The target was the UPF0102 protein ILP22_09495 from Oscillospiraceae, or possibly one domain of it. The binder was a 71-residue minibinder with two helices and an N-terminal loop.

Target sequence: MNKYGYGTSGSGGMNELSRRDLGGKGEDAVCSYIEKYGYRVIARNFICPRGEIDIIAENDDTVAFIEVKSRKENCVVSGIDSVGSTKKKRIIRTAAWYSYRYPLEKQPRFDIAEVILKNDIPAAIRYYKGAFDMTDCGIMLSFR

Starting binder sequence: MDPLLSREEVEARVAQAEENMKKYPEIAEKELSRMSEEERKAKKELYEKRVEKYLKHKKKEIAYVKRLVKR

Co-folded model of the target and the binder:
């Protein structure tokens, strides 16, 4: 089946799992990963009118707002640039909305967790602390 | 836990963090200047503490990022 084909596209069955299924496995893996490093998950799939945040977690001094990006092992785009400027701003605005309702007691941080998939299974996590910052939207989050 | 970064990636993150350290106090001042005199007096110390905490955290972030460089 070629990529110009009359239905499903892709090469060699690369379309077997939906993006949502891969995202769910990726989020589970990230939660397990950060819990090993002393984080406690506060919320998953937080949704408000401003957008959504995949994982909200905290440790002793930080509240992390985490975007999870799953990608296949052979994908070229990776790292901090895997999340576009528009998506970063949406996440920051969602965190601001969250902090208005639940004033933060700890320093906010925005992280990207990149999940590397091998055969559609999470095989590795590349975790980028502080991948972007609230100043990208010219705002301060509400906290004590 | 965090991946090693190229020298270019480290330099970009440090430069962005330094720019953010400059921007954050300006954002705080701008927010304070939009408040009534009464509200500004009530929140001035809070905003000064937020700026102080932010700058302290950002300095630690810069030091941390510099240790992520690939050989």
């Amino acid at each position: 089946m070629n990529k110009y084909g009359y239905g499903t596209s892709g090469s060699g069955g690369m379309n077997e799992l939906s993006r949502r299924d891969l995202g769910g496995k990726g989020e589970d893996a990230v939660c397990s990963y950060i819990e090993k490093y002393g984080y406690r998950v506060i919320a998953r799939n937080f949704i408000c009118p401003r957008g959504e945040i995949d994982i909200i977690a905290e440790n002793d001094d930080t509240v992390a707002f985490i975007e999870v990006k799953s990608r296949k092992e052979n994908c070229v785009v990776s790292g901090i640039d895997s999340v576009g400027s528009t998506k970063k701003k949406r996440i920051i605005r969602t965190a601001a909305w969250y902090s208005y309702r639940y004033p933060l007691e700890k320093q906010p941080r925005f992280d990207i967790a990149e999940v590397i998939l091998k055969n559609d299974i999470p095989a590795a996590i590349r975790y980028y602390k502080g991948a972007f910052d609230m100043t990208d939207c010219g705002i301060m989050l509400s906290f004590r | 836990m965090d991946p090693l970064l190229s020298r270019e990636e480290v330099e970009a993150r440090v430069a962005q963090a330094e720019e953010n350290m400059k921007k954050y106090p300006e954002i705080a001042e701008k927010e304070l200047s939009r408040m009534s005199e009464e509200e500004r007096k009530a929140k001035k110390e809070l905003y000064e503490k937020r700026v102080e905490k932010y700058l302290k955290h950002k300095k630690k972030e810069i030091a941390y990022v510099k240790r992520l460089v690939k050989r």

The starting site lay mainly in the target's C-terminal region, from R126 to F143, where the acidic D133 and polar T135 sat among the hydrophobic M134, M140 and F143. Target Y33, Y37, I80 and Q107 also took part. Every structure and binding outcome described here was computed, not measured. Each step applied a set of replacements to the reference, the best design up to that point.

## Step 1

In the D2F+N20A+Y64I variant, the binder's predicted hold on the target was weaker than in the starting design. In the binder's loop, F2 stayed against target K129 and reached Y127. However, A20 in helix 1 could not make asparagine's hydrogen bond to target T135, and I64 in helix 2 only grazed target K129, where tyrosine had rested. These losses may have outweighed the added aromatic contact.

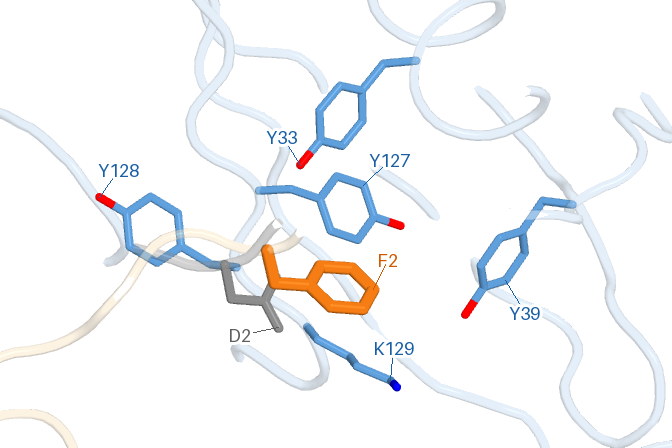
D2F is shown near target Y127 and K129, with the old side chain gray, the new one orange and target residues blue. Throughout, dashed lines are the polar contacts of just the one model drawn; the text goes by what most predictions agree on, which may be fewer bonds.

## Step 2

The E31Y+K58A+Y64W variant was expected to bind far less tightly than the reference. It could not be placed reliably on the target, so its contacts were unknown. Binder E31 had lain against target M140, and Y64 against K129. Alanine at 58 could not retain the helix 2 salt bridge to target D133, a plausible but unisolated cause.

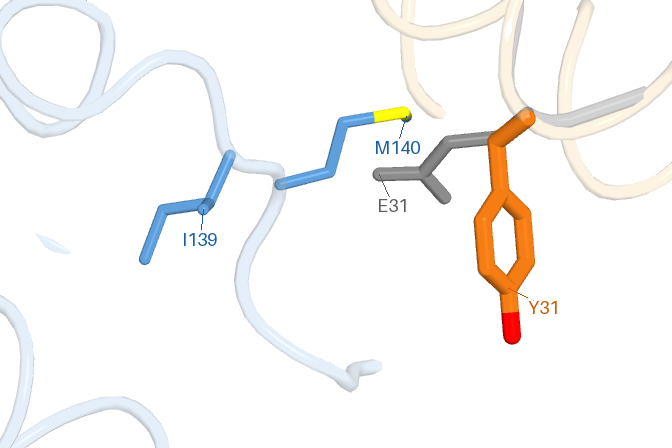
E31Y is shown near target I139 and M140, with the variant laid onto the reference pose.

## Step 3

The D2Y+L5N+R13E form gripped the target far less tightly in the prediction, with no dependable binding geometry. Binder D2 had touched target K129, while L5 had no consistent partner. R13, in helix 1, had contacted target I80 and hydrogen-bonded to the backbone of K129 and G130. Glutamate reversed its charge and could not donate such bonds, which may have contributed.

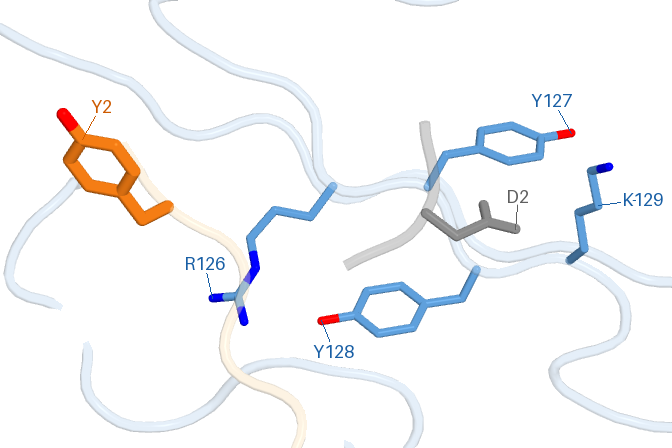
D2Y is shown near target R126 to K129, with the variant overlaid on the reference pose.

## Step 4

D2S+R13E+R50N amounted to a large loss in predicted binding, and the binder's position was uncertain. Besides shortening binder residue 2 and again reversing the charge at 13, it changed R50 in helix 2, which had lain along target M140 and F143 and hydrogen-bonded to the F143 backbone. The recurrence of R13E cast suspicion on that replacement without establishing its role.

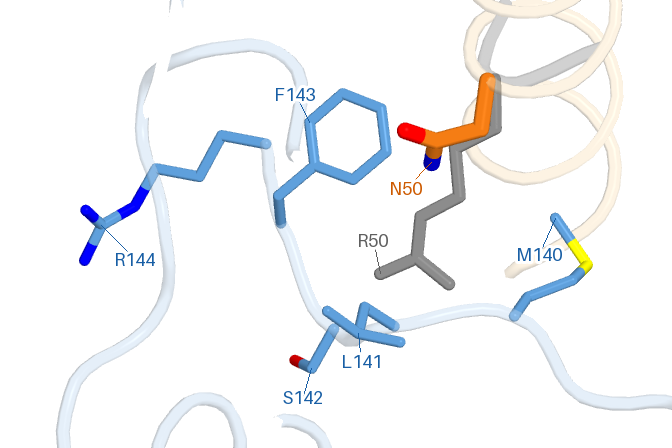
R50N is shown near target M140 to R144, with the variant superposed on the reference pose.

## Step 5

Computed binding by the P3W+R50I+Y54N variant trailed that of the reference. Binder W3 kept proline's contact with target R126 but not with Y128. I50 met target M140 and S142, giving up the contact and hydrogen bond with F143. N54 bonded to target Q107, whereas tyrosine had bonded to D133 and covered M134. Binder Y24 gained a hydrogen bond to target D133 but also left M134, so poorer burial of hydrophobic surface was a possible explanation.

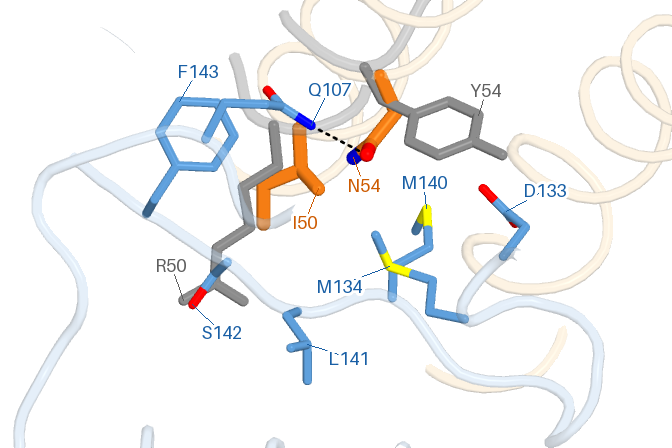
R50I and Y54N are shown among target Q107, D133, M134 and M140 to F143.

## Step 6

With R13Q+L46F+Y54Q, the modelled hold on the target was much weaker, and no trustworthy arrangement emerged. Binder L46 had only skimmed target F143 and R144. The two glutamines removed the long cationic side chain at 13 and the ring at 54 that had served target D133 and M134. Either loss could have mattered.

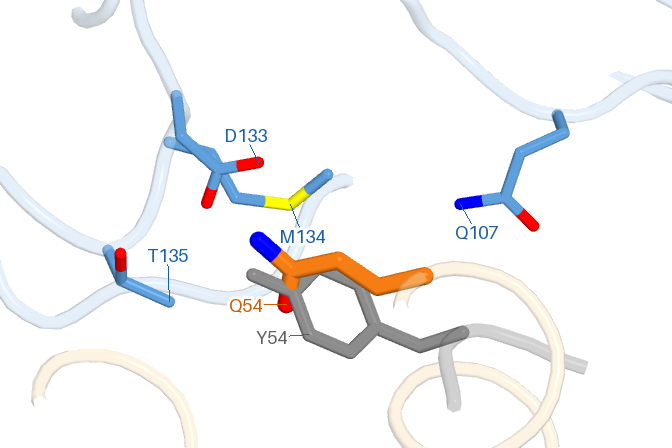
Y54Q is shown near target Q107 and D133 to T135, with the variant laid onto the reference pose.

## Step 7

The R13M+A28I+R50M variant was predicted to bind much less tightly than the reference and had no well-defined position. Methionine kept much of arginine's length at binder positions 13 and 50, but not its ability to donate hydrogen bonds to the target backbone. Isoleucine may also have crowded target M140, which the small A28 of helix 1 already touched.

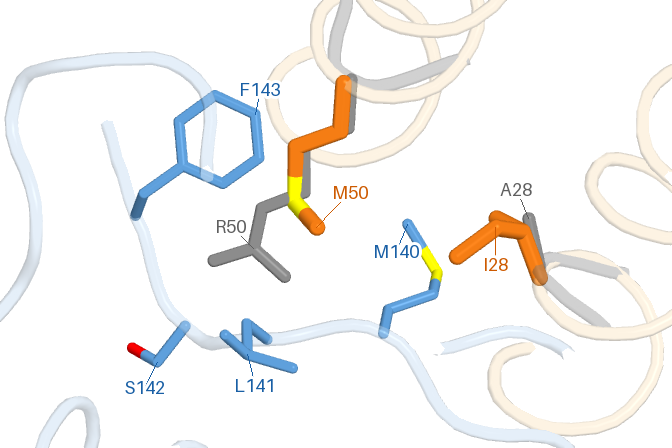
R50M and A28I are shown near target M140 to F143, with the variant overlaid on the reference pose.

## Step 8

The D2Y+N20D+Y47F form had a far looser predicted grip, and its placement was unresolved. Binder N20 had bonded to target T135 while lying against D133, so aspartate there may have introduced charge repulsion. The other replacements removed an acid beside target K129 and the hydroxyl from the helix 2 ring that contacted target M140.

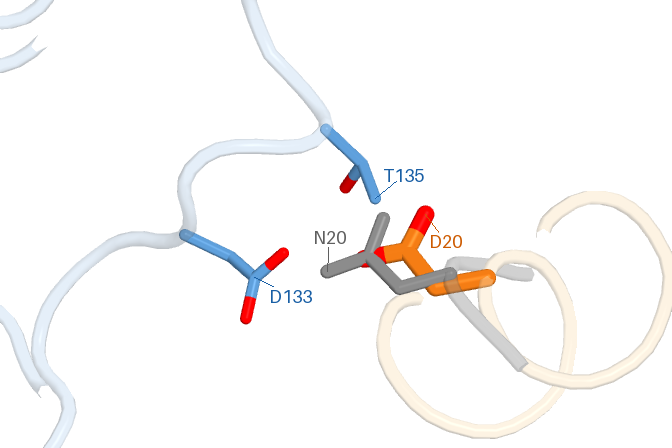
N20D is shown near target D133 and T135, with the variant superposed on the reference pose.

## Step 9

D2E+A28L+E61M came out as a major setback for computed binding, without a credible model of the complex. Binder residue 2 kept its charge beside target K129, and E61 in helix 2 had only brushed target G130, so those contacts explained little. As in step 7, a larger side chain at 28 may have left too little room for target M140.

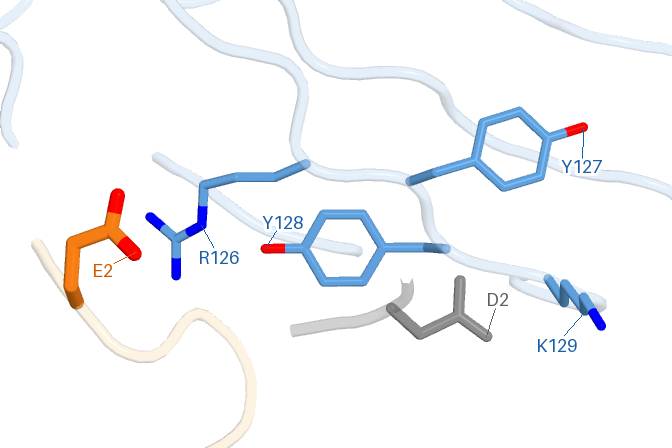
D2E is shown near target R126 to K129, with the variant laid onto the reference pose.

## Step 10

Predicted binding by the K23R+E31Y+H57W variant far surpassed that of the reference. In helix 1, K23 had lacked a stable partner, whereas R23 lay against target T135 and hydrogen-bonded to the backbone of T135 and D136. Y31 kept the contact with target M140, offering a ring better suited to methionine. In helix 2, the broader W57 retained histidine's contact with target Q107 and extended to R109.

Elsewhere, binder N20 moved its hydrogen bond from target T135 to D136, R50 bonded to Q107, and L46 settled against F143. No single replacement could be credited, and E31Y had fared poorly with different partners in step 2. This variant became the reference.

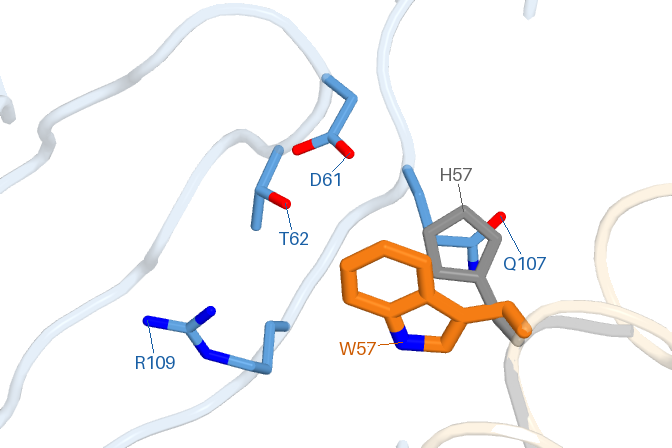
H57W is shown among target D61, T62, Q107 and R109.

## Step 11

In the Q16R+N20Q+R50N variant, the predicted hold was stronger than in the new reference. The binder shifted on the target. In helix 1, R16 exchanged glutamine's hydrogen bond to target D136 for bonds to the backbone of G130 and A131, and Q20 moved from T135 and D136 to D133. N50 gave up arginine's bond to target Q107, but contacted both M140 and F143 and bonded to the L141 backbone.

Binder Y24 and K53 also gained contact with target F143, and D2 formed a salt bridge with K129. A closer fit to the target's C-terminal loop may have helped. R50N had been part of the loss in step 4, so its value apparently depended on the accompanying changes. All three replacements were carried into the reference.

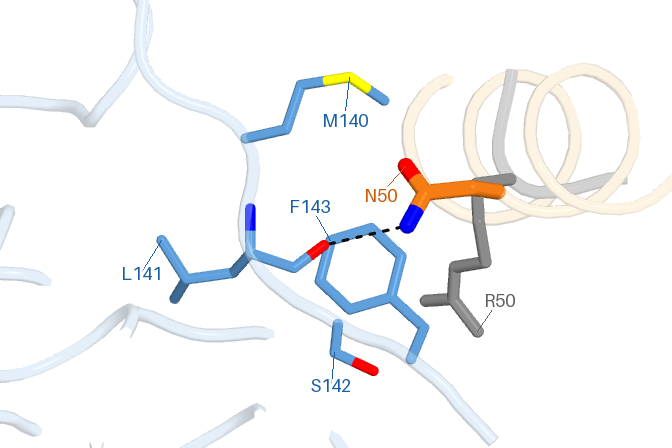
R50N is shown near target M140 to F143, with the previous binder laid onto the new pose.

## Step 12

The R23Q+Y24W+N50Y variant was expected to bind far less tightly than the reference. Binder Q23 still touched target T135, but W24 in helix 1 kept only M134 and M140, losing T135 and F143. Y50 stayed against target F143 but left M140 and bonded to the backbone of E105 instead of L141. The binder moved, and its M1 lost target Y33, Y37 and K129. The larger rings may have displaced it, despite a new salt bridge from R16 to target D136.

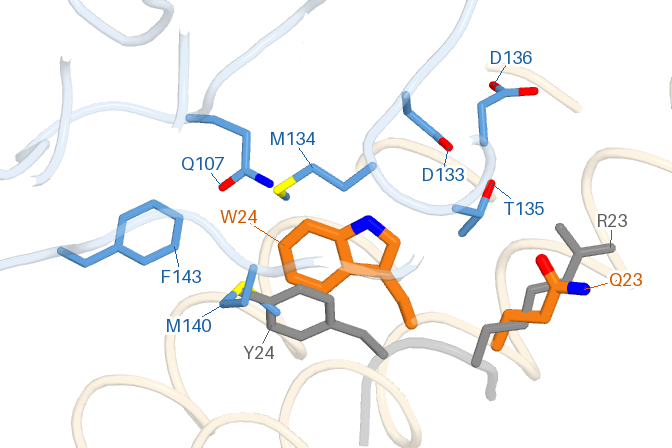
Y24W and R23Q are shown near target D133 to D136, M140 and F143.

## Step 13

The Q20H+Y31E+N50D form gripped much less tightly in the model. Binder H20 added contact with target T135 and a hydrogen bond to D136, but E31 lost tyrosine's bond to the M140 backbone. D50 left target M140 and L141, retaining F143 and bonding to its backbone. Binder R16 abandoned target G130 and A131 for a salt bridge with D136. The new polar contacts apparently did not compensate for the lost ones.

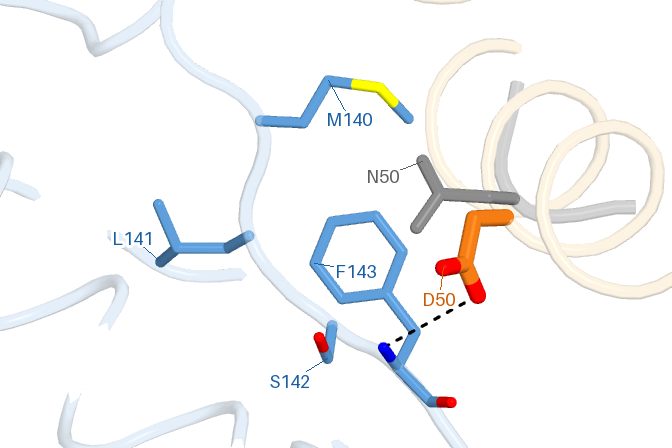
N50D is shown beside target M140 to F143.

## Step 14

Y24L+W57L+E61A was a heavy loss for predicted binding and yielded no reliable geometry. In the reference, binder Y24 had spanned target M134, T135, M140 and F143, W57 had covered E105 to P108 and F143, and E61 had bonded to Q107. Leucine preserved hydrophobicity but probably not the breadth of either ring, and alanine could not supply the side-chain hydrogen bond.

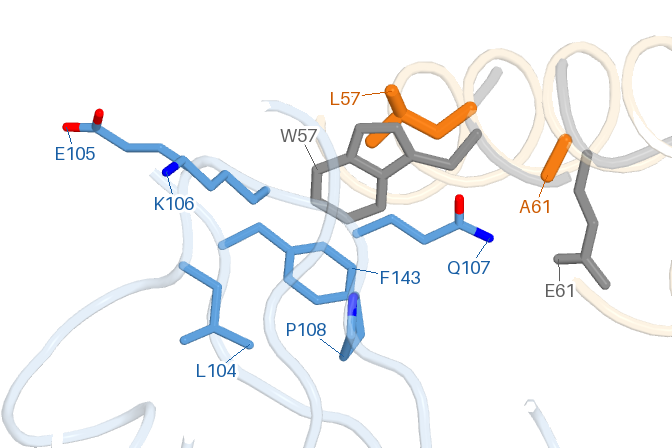
W57L and E61A are shown near target L104 to P108 and F143, with the variant overlaid on the reference pose.

## Step 15

Modelled binding by the Y24H+K53G+E61A variant fell far behind that of the reference, leaving its placement in doubt. Histidine offered target M134 and M140 a smaller, more polar ring. Glycine removed the side chain that had lain against target F143 and bonded to the R144 backbone, and may have destabilized helix 2. The bond to target Q107 from binder position 61 was again ruled out.

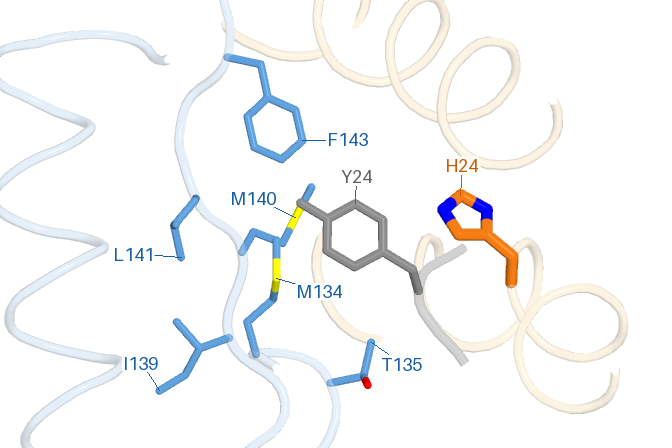
Y24H is shown near target M134, T135, M140 and F143, with the variant superposed on the reference pose.

## Step 16

In the M1S+R16I+W57D variant, the computed hold was far weaker. The binder shifted, and none of the new residues kept a consistent target contact. Serine was presumably too small to replace M1 against target Y33, Y37, Y39, Y127 and K129. Isoleucine could not reproduce the bonds from R16 to the target backbone, and aspartate exchanged the broad ring of W57 for a small charged group.

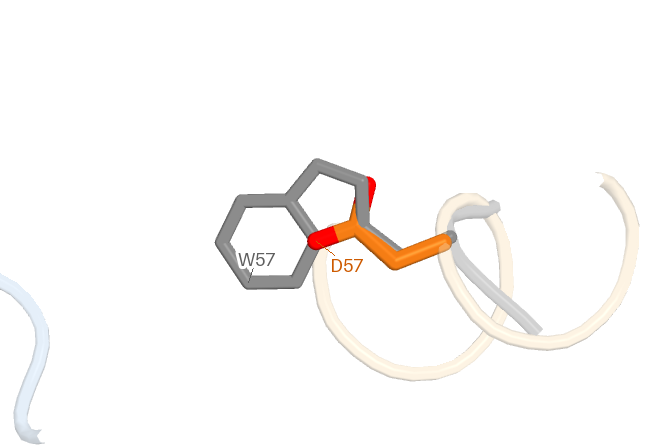
W57D is shown with the previous binder laid onto the new pose and no target residue close enough to be drawn.

## Step 17

The M1D+Y24W+K58Y variant was predicted to bind far less tightly than the reference, and its contacts could not be assigned with confidence. It put a charge on the binder residue that had faced the target's tyrosine cluster, enlarged the ring beside target M134 and M140, and removed the salt bridge partner of target D133. Each was a plausible cost.

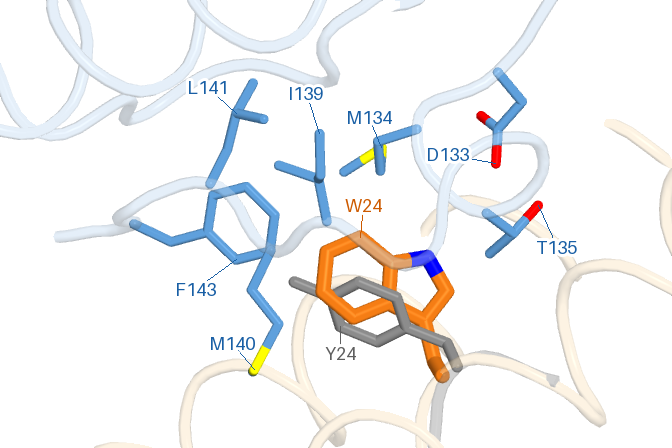
Y24W is shown near target D133 to T135, M140 and F143, with the variant laid onto the reference pose.

## The final design and the target's preferences

The best design was that of step 11, carrying Q16R+N20Q+K23R+E31Y+R50N+H57W. Its interface was modelled with confidence, and its predicted binding far exceeded that of the start.

Final binder sequence: MDPLLSREEVEARVARAEEQMKRYPEIAEKYLSRMSEEERKAKKELYEKNVEKYLKWKKKEIAYVKRLVKR

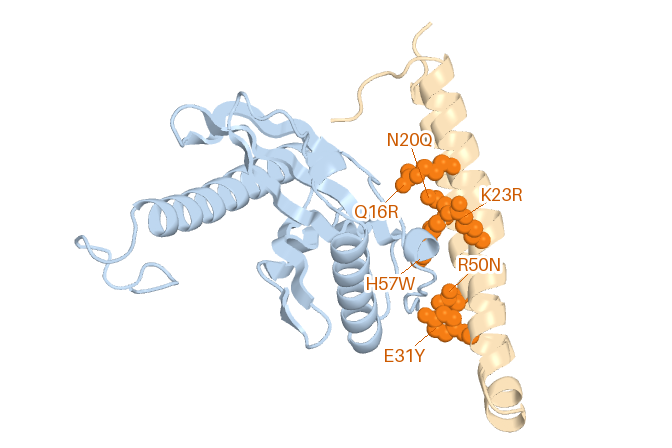
The whole final complex is shown with the target pale blue, the binder pale orange and side chains that differ from the start as orange spheres.

Because replacements were always made in groups, preferences at individual positions remained inferences. The predictions favored covering target M134, M140 and F143 with binder tyrosines at 24, 31, 47 and 54, while keeping alanine at 28. They also favored a broad tryptophan at 57 over target E105 to P108, and a hydrophobic methionine at 1 among the target's tyrosines.

Around this core, the favored design had hydrogen-bond donors facing exposed target backbone: R16 for G130 and A131, the compact N50 for L141, and K53 for R144. Binder Y54, K58 and the neutral Q20 surrounded target D133, while R23 met T135, E61 met Q107, and D2 paired with K129.

The predictions disfavored variants that replaced binder Y24 with a larger or smaller residue, enlarged A28, shrank Y54 or W57, removed the charge of K58, or placed an acid at 1, 20, 50 or 57. Every variant that replaced R13 also fared much worse, although these were all made from the starting design, and R13 was not among the final contacts.